# Substitutions in a nanobody against a tetratrico peptide repeat protein

The target was a tetratrico peptide repeat group 5 domain-containing protein from a marine sediment metagenome.

Target sequence: MPNLTEQKRKANELRKAGNCKEALLLYRNLWKETGDKFDGAGFLHCLRKLELFDEAIVLADELIVKYPNFQNAFFVLIDSNYS

Starting nanobody (VHH), numbered sequentially along the chain: QVQLQESGGGLVQAGGSLRLSCAASGYTYSIRFMGWYRQAPGKEREFVAAINRGGRAYYADSVKGRFTISRDNAKNTVYLQMNSLKPEDTAVYYCAAIEYGYSVKFYWGQGTQVTVSS

Co-folded model of the target and the binder:
């Protein structure tokens, strides 16, 4: 089974290369398995890039309530949905 | 500006129950969530439960099945029913209101002490 560290490295590489479709599949699993705020941020970035806004809003809400000290990293998505 | 008024804390024996209340007043139009966070001595404030305007609730894993958050929209009030309390639940419980606007803004209550004795 692929370990989570390798999945995170690959997801980050794919995201940085602009391949958010493939990165999304990895980030979805990473978020489910780890609950880590940086995996959630990568997941949210990919959802926004692919214009999957309904799912992005649900994820953003979860990240904001679970990680209140981290919310500034996500305000751009929330701003876009209010503008 | 949102003001939060908490009530319902206290001392209870393990296995017991408490119900916390938090009433919001002021400009509440943009409040997306209301919820509860807690802070034990020497620890960071941690998420407990939150509920949105539509009634969708979110819980920390440590309280699922024991705590229930609910909302009275007419009173702009949220409740936290805490059952099967454990000594590990001892903390100051803070009500929070979360506003979506230009940015995400948290409004905090003053906190109410919950102490669970063995």
């Amino acid at each position: 089974m692929p370990n989570l560290t390798e999945q995170k490295r690959k997801a980050n590489e794919l995201r940085k290369a602009g391949n958010c479709k493939e990165a999304l599949l990895l980030y979805r699993n990473l978020w489910k398995e780890t609950g880590d705020k940086f995996d959630g941020a990568g997941f949210l970035h990919c959802l926004r890039k692919l214009e999957l806004f309904d799912e992005a809003i649900v994820l953003a809400d979860e990240l904001i309530v679970k990680y209140p000290n981290f919310q500034n990293a996500f305000f751009v998505l929330i701003d876009s949905n209010y503008s | 500006q949102v003001q939060l008024q908490e009530s319902g804390g206290g001392l209870v024996q393990a296995g017991g129950s408490l119900r916390l209340s938090c009433a919001a007043s002021g400009y509440t139009y943009s409040i997306r969530f209301m919820g509860w966070y807690r802070q034990a001595p020497g620890k960071e404030r941690e998420f407990v439960a939150a509920i949105n305007r539509g009634g969708r609730a979110y819980y920390a894993d440590s309280v699922k099945g024991r705590f229930t958050i609910s909302r009275d929209n007419a009173k702009n009030t949220v409740y936290l029913q805490m059952n099967s309390l454990k000594p590990e639940d001892t903390a100051v419980y803070y009500c929070a209101a979360i506003e979506y606007g230009y940015s995400v803004k948290f409004y905090w209550g003053q906190g109410t002490q919950v102490t669970v004795s063995s």

All structures and effects described here came from a model's prediction and rating of the interface, and none was measured.

## R32S and F33S

The CDR1 substitutions R32S and F33S lowered predicted affinity relative to the starting design, which remained the parent. R32 had formed a salt bridge with target D61, while F33 lay against target D61 and V65. The variant could not be placed reliably on the target. Serine offers neither a positive charge nor much hydrophobic surface, so either loss may have mattered.

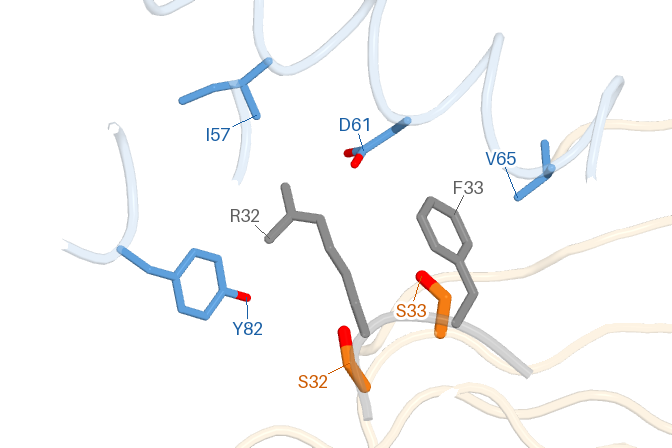
R32S and F33S laid onto the parent's pose near target I57, D61, V65 and Y82, with old side chains in gray, new ones in orange and target residues in blue. In every panel, a dashed line is a polar contact in that particular model; the text follows the consensus of the predictions, so the two can differ.

## F106I

With F106I in CDR3, the nanobody was predicted to bind more weakly, and the substitution was dropped. The F106 ring had rested against target I64, P68 and Q71, whereas the variant's binding position was uncertain. The smaller, branched isoleucine probably could not span that patch.

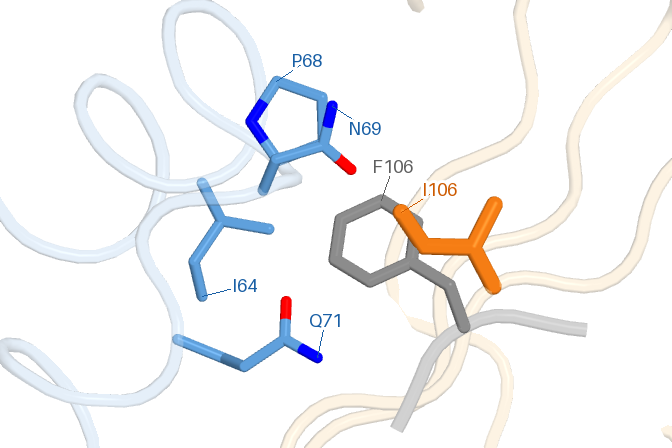
F106I beside target I64, P68, N69 and Q71.

## Y58F and Y100T

Y58F in CDR2 and Y100T in CDR3 were together predicted to be beneficial, and this variant became the parent. Y58 had only grazed target D61 and V65, but F58 settled against both and against target E62. Nearby, binder R56 gained contact with target V58. Removing the hydroxyl may have let the ring sit closer to the helix.

T100 made no consistent contact, giving up the tyrosine's hydrogen bond to target D61 and its packing with target D61, I64 and I78. Binder F106 also lost target I64. The contacts pointed to CDR2 as the source of the gain, but neither substitution was tested alone.

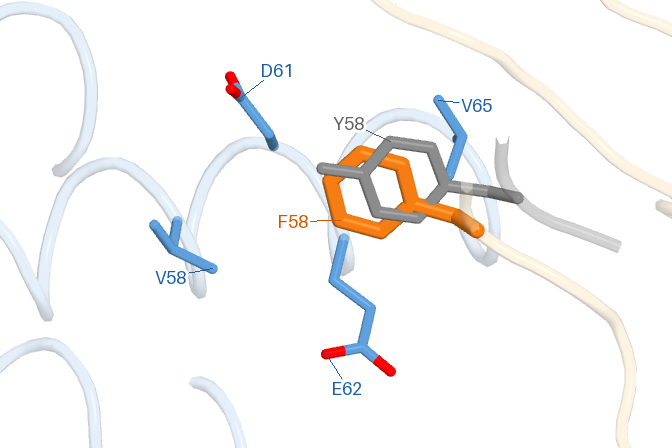
Y58F beside target V58, D61, E62 and V65.

## F58D and I98W

Predicted affinity with F58D and I98W was far lower, so the parent was retained. No dependable complex emerged. Aspartate replaced a ring that had contacted target D61, E62 and V65, and would be expected to repel the acidic pair. In CDR3, I98 had only brushed target I64 and V65, and tryptophan may have been too bulky there.

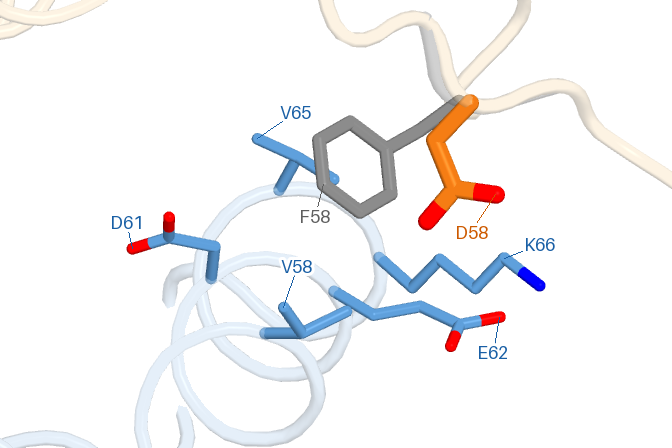
F58D laid onto the parent's pose, with target V58, D61, E62, V65 and K66.

## S103L and F106I

The CDR3 pair S103L and F106I was predicted to be neutral and was not carried forward. S103 had no steady partner, and L103 only skimmed target Q71 and F74. I106 preserved the contact with target P68, while binder F33 gained target I64.

In this parent F106 had engaged only target P68, which may explain why isoleucine was accommodated better than in the starting design. Compensation by L103 was also possible.

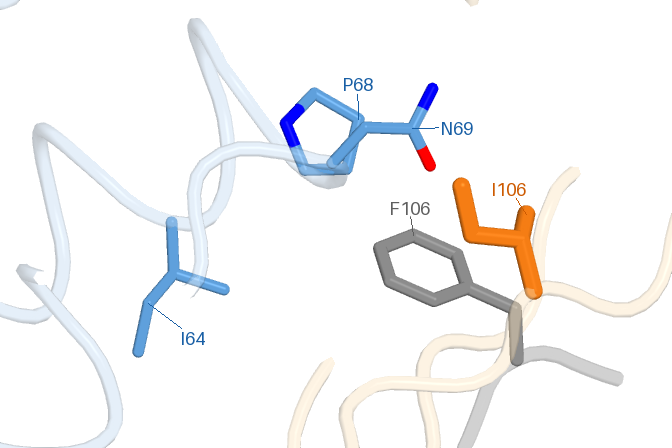
F106I with target I64, P68 and N69.

## N52Y and R56V

Combining N52Y and R56V in CDR2 was expected to reduce affinity, and both were discarded. In the parent, N52 lightly touched target D61 and R56 leaned on target V58. The variant had no well-defined pose. Tyrosine may have crowded the space beside the aspartate, or valine may have lacked the reach and positive charge that suited this acidic helix.

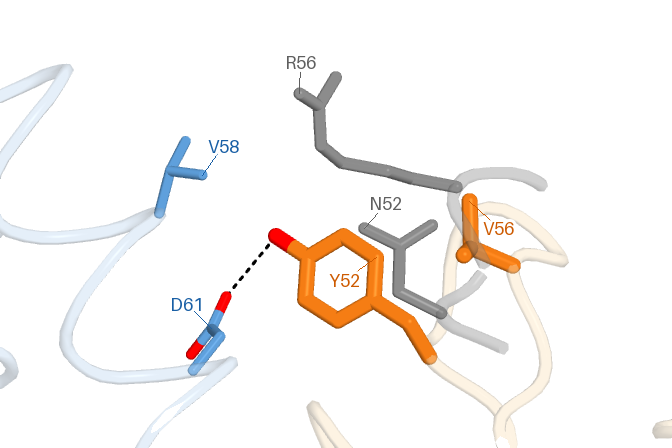
N52Y and R56V near target V58 and D61.

## F33T and I98V

F33T with I98V was predicted to be strongly deleterious, leaving the parent unchanged. F33 had covered target D61 and V65, with I98 at the fringe of target I64 and V65. The model could not settle on a placement for the variant. Both side chains shrank, and threonine brought a hydroxyl toward the nonpolar target V65, which together may have weakened hydrophobic packing.

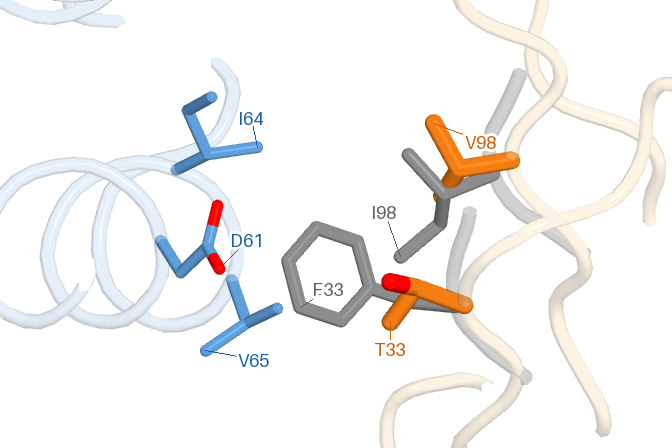
F33T and I98V laid onto the parent's pose, with target D61, I64 and V65.

## F58M and F106I

The variant carrying F58M and F106I had lower predicted affinity and was set aside. M58 retained target E62 and V65 but lost target D61, while I106 still met target P68. Contacts also disappeared between binder F47 and target K66, and between binder R56 and target V58. Because F106I had been tolerated alongside S103L in this parent, the flexible methionine was the likelier cause, though it was not isolated.

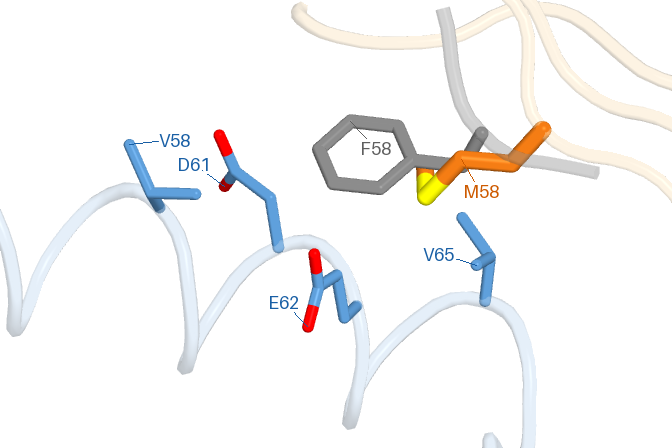
F58M beside target V58, D61, E62 and V65.

## F33V and S103G

With F33V and S103G, the nanobody was predicted to bind more tightly, and both substitutions entered the parent. V33 kept the phenylalanine's contacts with target D61 and V65. G103 came into light contact with target F75, where serine had no regular partner.

Binder N52 now sat against target D61 and hydrogen-bonded to it, and binder F58 exchanged target V65 for V58. A compact hydrophobic residue at position 33 may have given N52 room to approach, while glycine may have relaxed CDR3. Their contributions could not be separated.

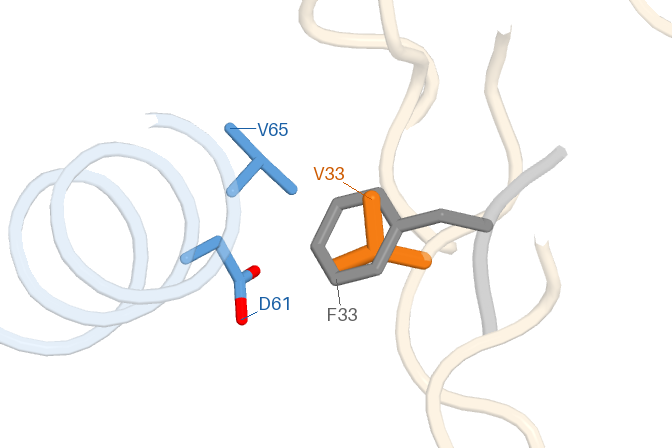
F33V against target D61 and V65.

## A50Y and F58K

A50Y and F58K, both in CDR2, were predicted to be severely damaging and were not kept. A50 had fitted against target V65, and F58 had lain across target V58, D61 and E62. No reliable pose was found for the variant. Tyrosine probably overfilled the alanine's space, and lysine, although complementary to the nearby acids, lacked the ring's flat surface.

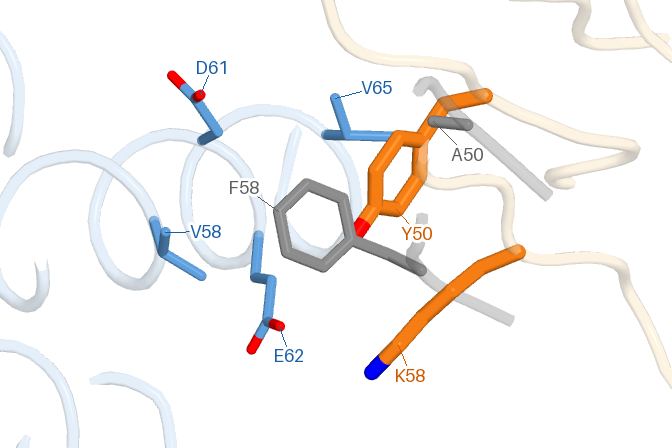
A50Y and F58K with target V58, D61, E62 and V65.

## T100K and F106D

Introducing T100K and F106D made predicted affinity much lower, and the parent stood. T100 had been in marginal contact with target I64, and F106 had by now come to rest on both target I64 and P68. The variant's placement was unresolved. Charged groups are costly to strip of water, and this nonpolar patch likely offered little in return.

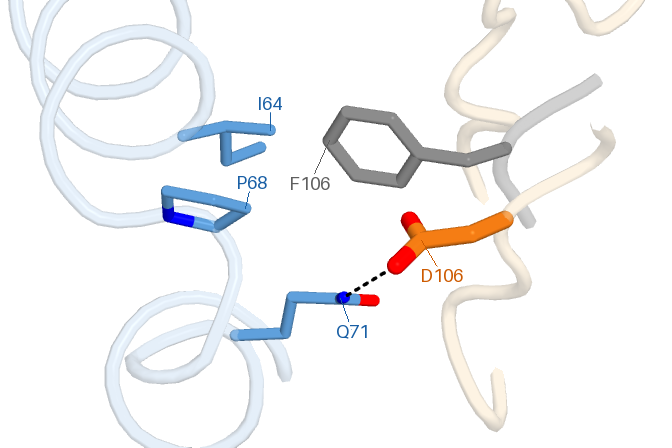
F106D near target I64, P68 and Q71.

## T100I and G103F

T100I together with G103F was predicted to be tolerated, with no clear gain, so neither was adopted. I100 made firmer contact with target I64 than threonine had. F103 found no lasting partner and lost the glycine's slight contact with target F75. The changes may have offset each other, or both may have mattered little.

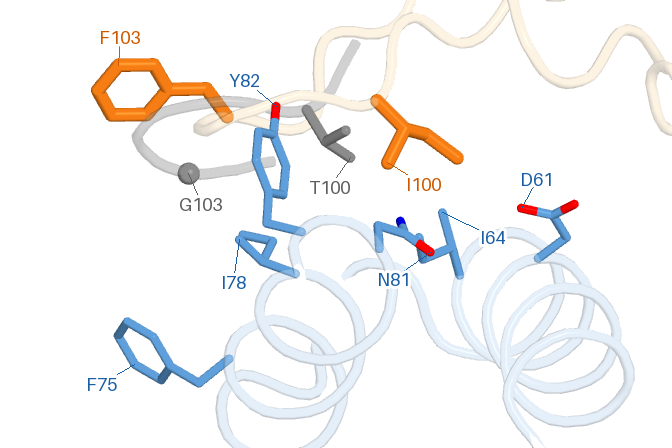
T100I and G103F with target D61, I64, F75, I78, N81 and Y82.

## F106W

The single substitution F106W was expected to enhance affinity and was carried forward. F106 had contacted target I64 and P68. Tryptophan kept the proline, gave up the isoleucine, and both touched and hydrogen-bonded to target Q71. Binder T100 also gained contact with target F75. The indole appeared to suit this site because it combines an aromatic face for proline with an NH donor for glutamine.

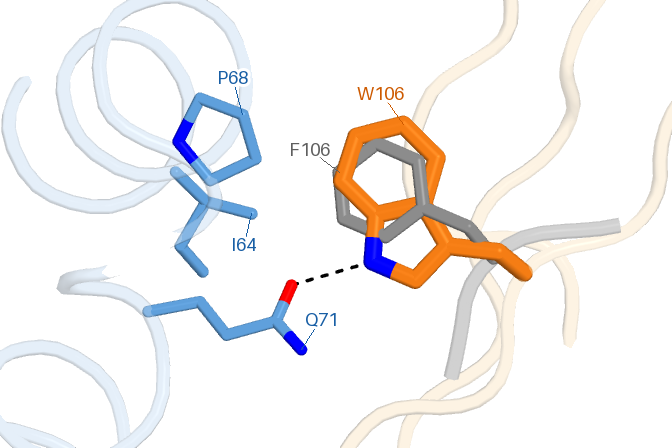
F106W beside target I64, P68 and Q71.

## F58I and G103R

A variant with F58I and G103R was predicted to bind far more weakly and was rejected. It could not be positioned with confidence. Branched isoleucine may have failed to reproduce the ring's coverage of target V58, D61 and E62. Arginine, replacing a glycine at the edge of target F75, added bulk and charge and may also have restricted the loop.

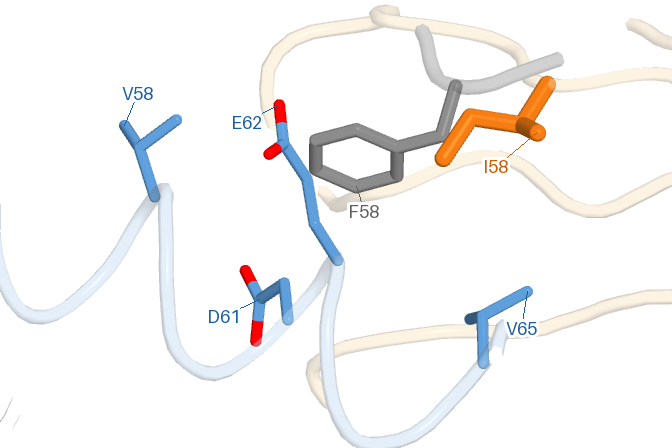
F58I with target V58, D61, E62 and V65.

## V33H

On its own, V33H was predicted to be highly deleterious, and the parent kept valine. H33 retained the contacts with target D61 and V65 and even hydrogen-bonded to the aspartate, but the nanobody shifted. Binder R32 and N52 lost their packing against target D61, and binder F58 moved from target V58 to V65. New contacts joined binder R32 to target L77 and binder V104 to target F74. The added hydrogen bond apparently did not repay the disturbance to its neighbors.

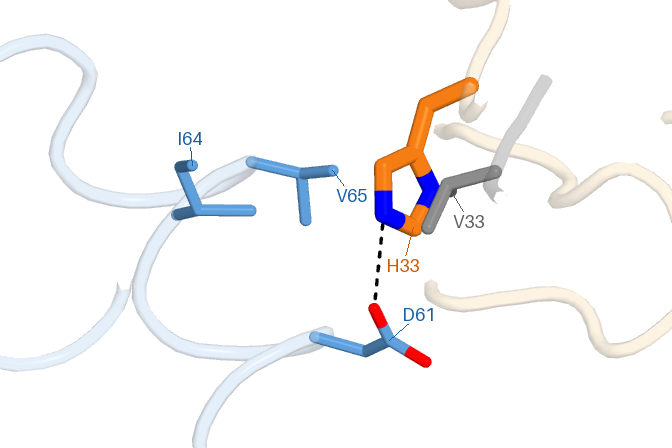
V33H near target D61, I64 and V65.

## I98L and T100Y

I98L and T100Y were predicted to be advantageous as a pair, giving a new parent. L98, like isoleucine, only grazed target I64 and V65. T100 had contacted just target F75, whereas the restored tyrosine reached target I64, F75 and I78 and hydrogen-bonded to target D61.

Binder R32 gained target I57 and binder V104 gained target I64. Meanwhile, binder V33 lost target V65, and binder W106 held target Q71 by its hydrogen bond alone. Tyrosine's ability to link the hydrophobic patch to the aspartate plausibly explained the gain, although I98L may have contributed.

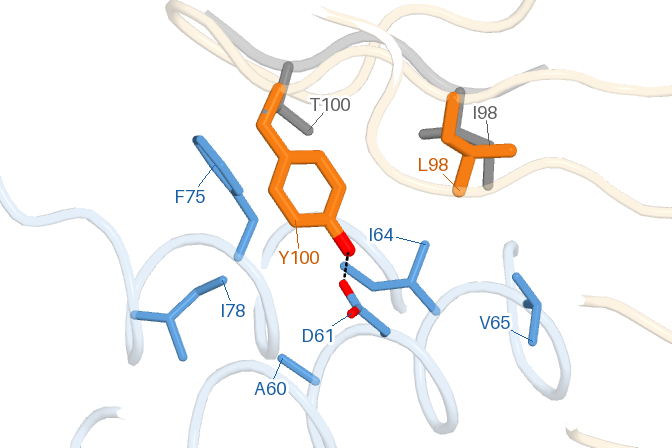
I98L and T100Y with target A60, D61, I64, V65, F75 and I78.

## Y102S

Y102S in CDR3 left predicted affinity essentially unchanged and was not retained. Tyrosine and serine alike made only glancing contact with target F75, suggesting that the ring at this position added little to the interface.

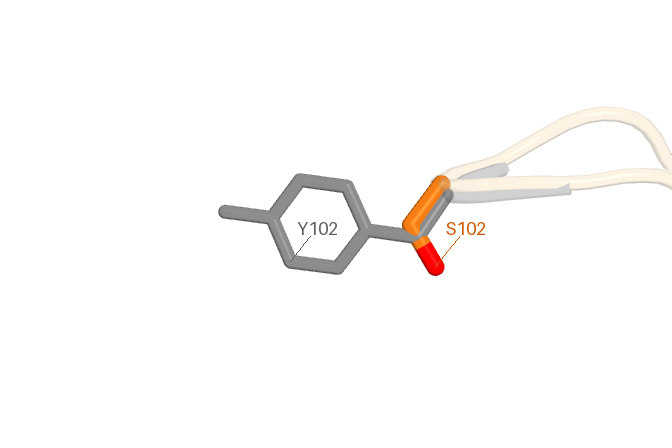
Y102S, with no target residue close enough to be drawn.

## V33I and W106F

Pairing V33I with W106F was expected to reduce affinity, so the parent stayed as it was. I33 touched target V65 as well as D61, and binder F58 also regained target V65, but binder N52 lost its packing against target D61. F106 lay against target P68 and Q71 without the tryptophan's hydrogen bond. Losing that bond fitted the earlier F106W result, and the larger isoleucine may also have displaced N52.

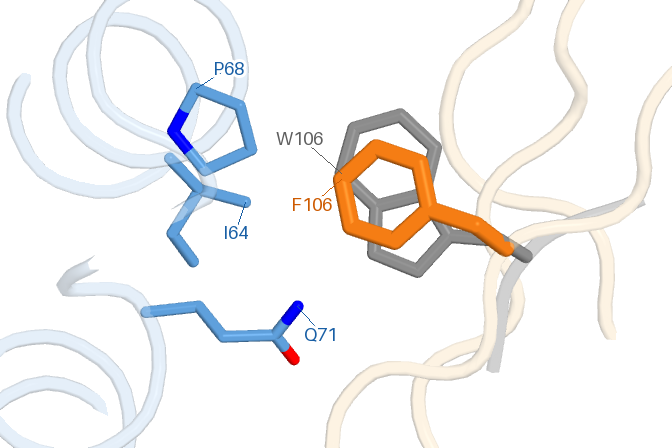
W106F beside target I64, P68 and Q71.

## R32I

After R32I, predicted affinity was far lower, and arginine was kept. R32 had lain along target I57 and D61 and formed a salt bridge with the latter. The variant yielded no trustworthy pose. Because this substitution was made alone, it suggested that a hydrophobic side chain could not replace the arginine's charge and reach.

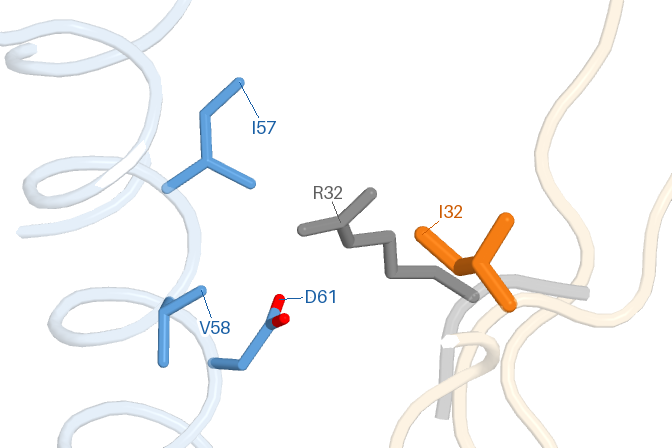
R32I laid onto the parent's pose, with target I57, V58 and D61.

## The final design

The best design was the parent formed by I98L and T100Y. It differed from the start by F33V, Y58F, I98L, S103G and F106W, its predicted affinity was far higher, and its interface was modelled with confidence.

Final sequence: QVQLQESGGGLVQAGGSLRLSCAASGYTYSIRVMGWYRQAPGKEREFVAAINRGGRAFYADSVKGRFTISRDNAKNTVYLQMNSLKPEDTAVYYCAALEYGYGVKWYWGQGTQVTVSS

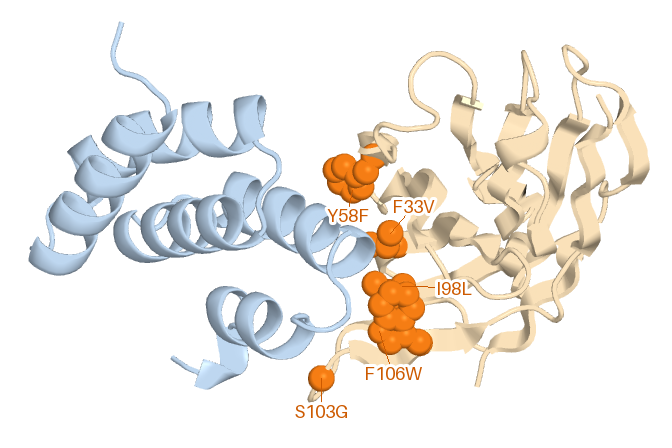
The whole final complex, with the target in pale blue, the binder in pale orange and side chains that differ from the start as orange spheres.

## What the target wanted from a binder

The predictions favored a binder that surrounded target D61, with a salt bridge from R32 and hydrogen bonds from N52 and Y100. Beside these, binder position 33 did best with a compact, nonpolar valine.

Aromatic side chains were favored at binder positions 58, 100 and 106. Phenylalanine at 58 covered target V58, D61 and E62. Tyrosine at 100 met target I64, F75 and I78, and tryptophan at 106 engaged target P68 and Q71. In support, binder Y37, F47 and A50 held target V65, binder R56 met target V58, and binder V104 lay against target I64, Q71 and F75. Binder position 102 accepted serine without apparent cost.

The clearest things to avoid, each predicted to weaken binding on its own, were R32I, V33H and, in the starting design, F106I. With less certainty, because the substitutions came in pairs, the predictions also disfavored nonaromatic residues at binder position 58, small polar residues at 33, bulky rings at 50, 52 or 98, and charges facing target I64 and P68.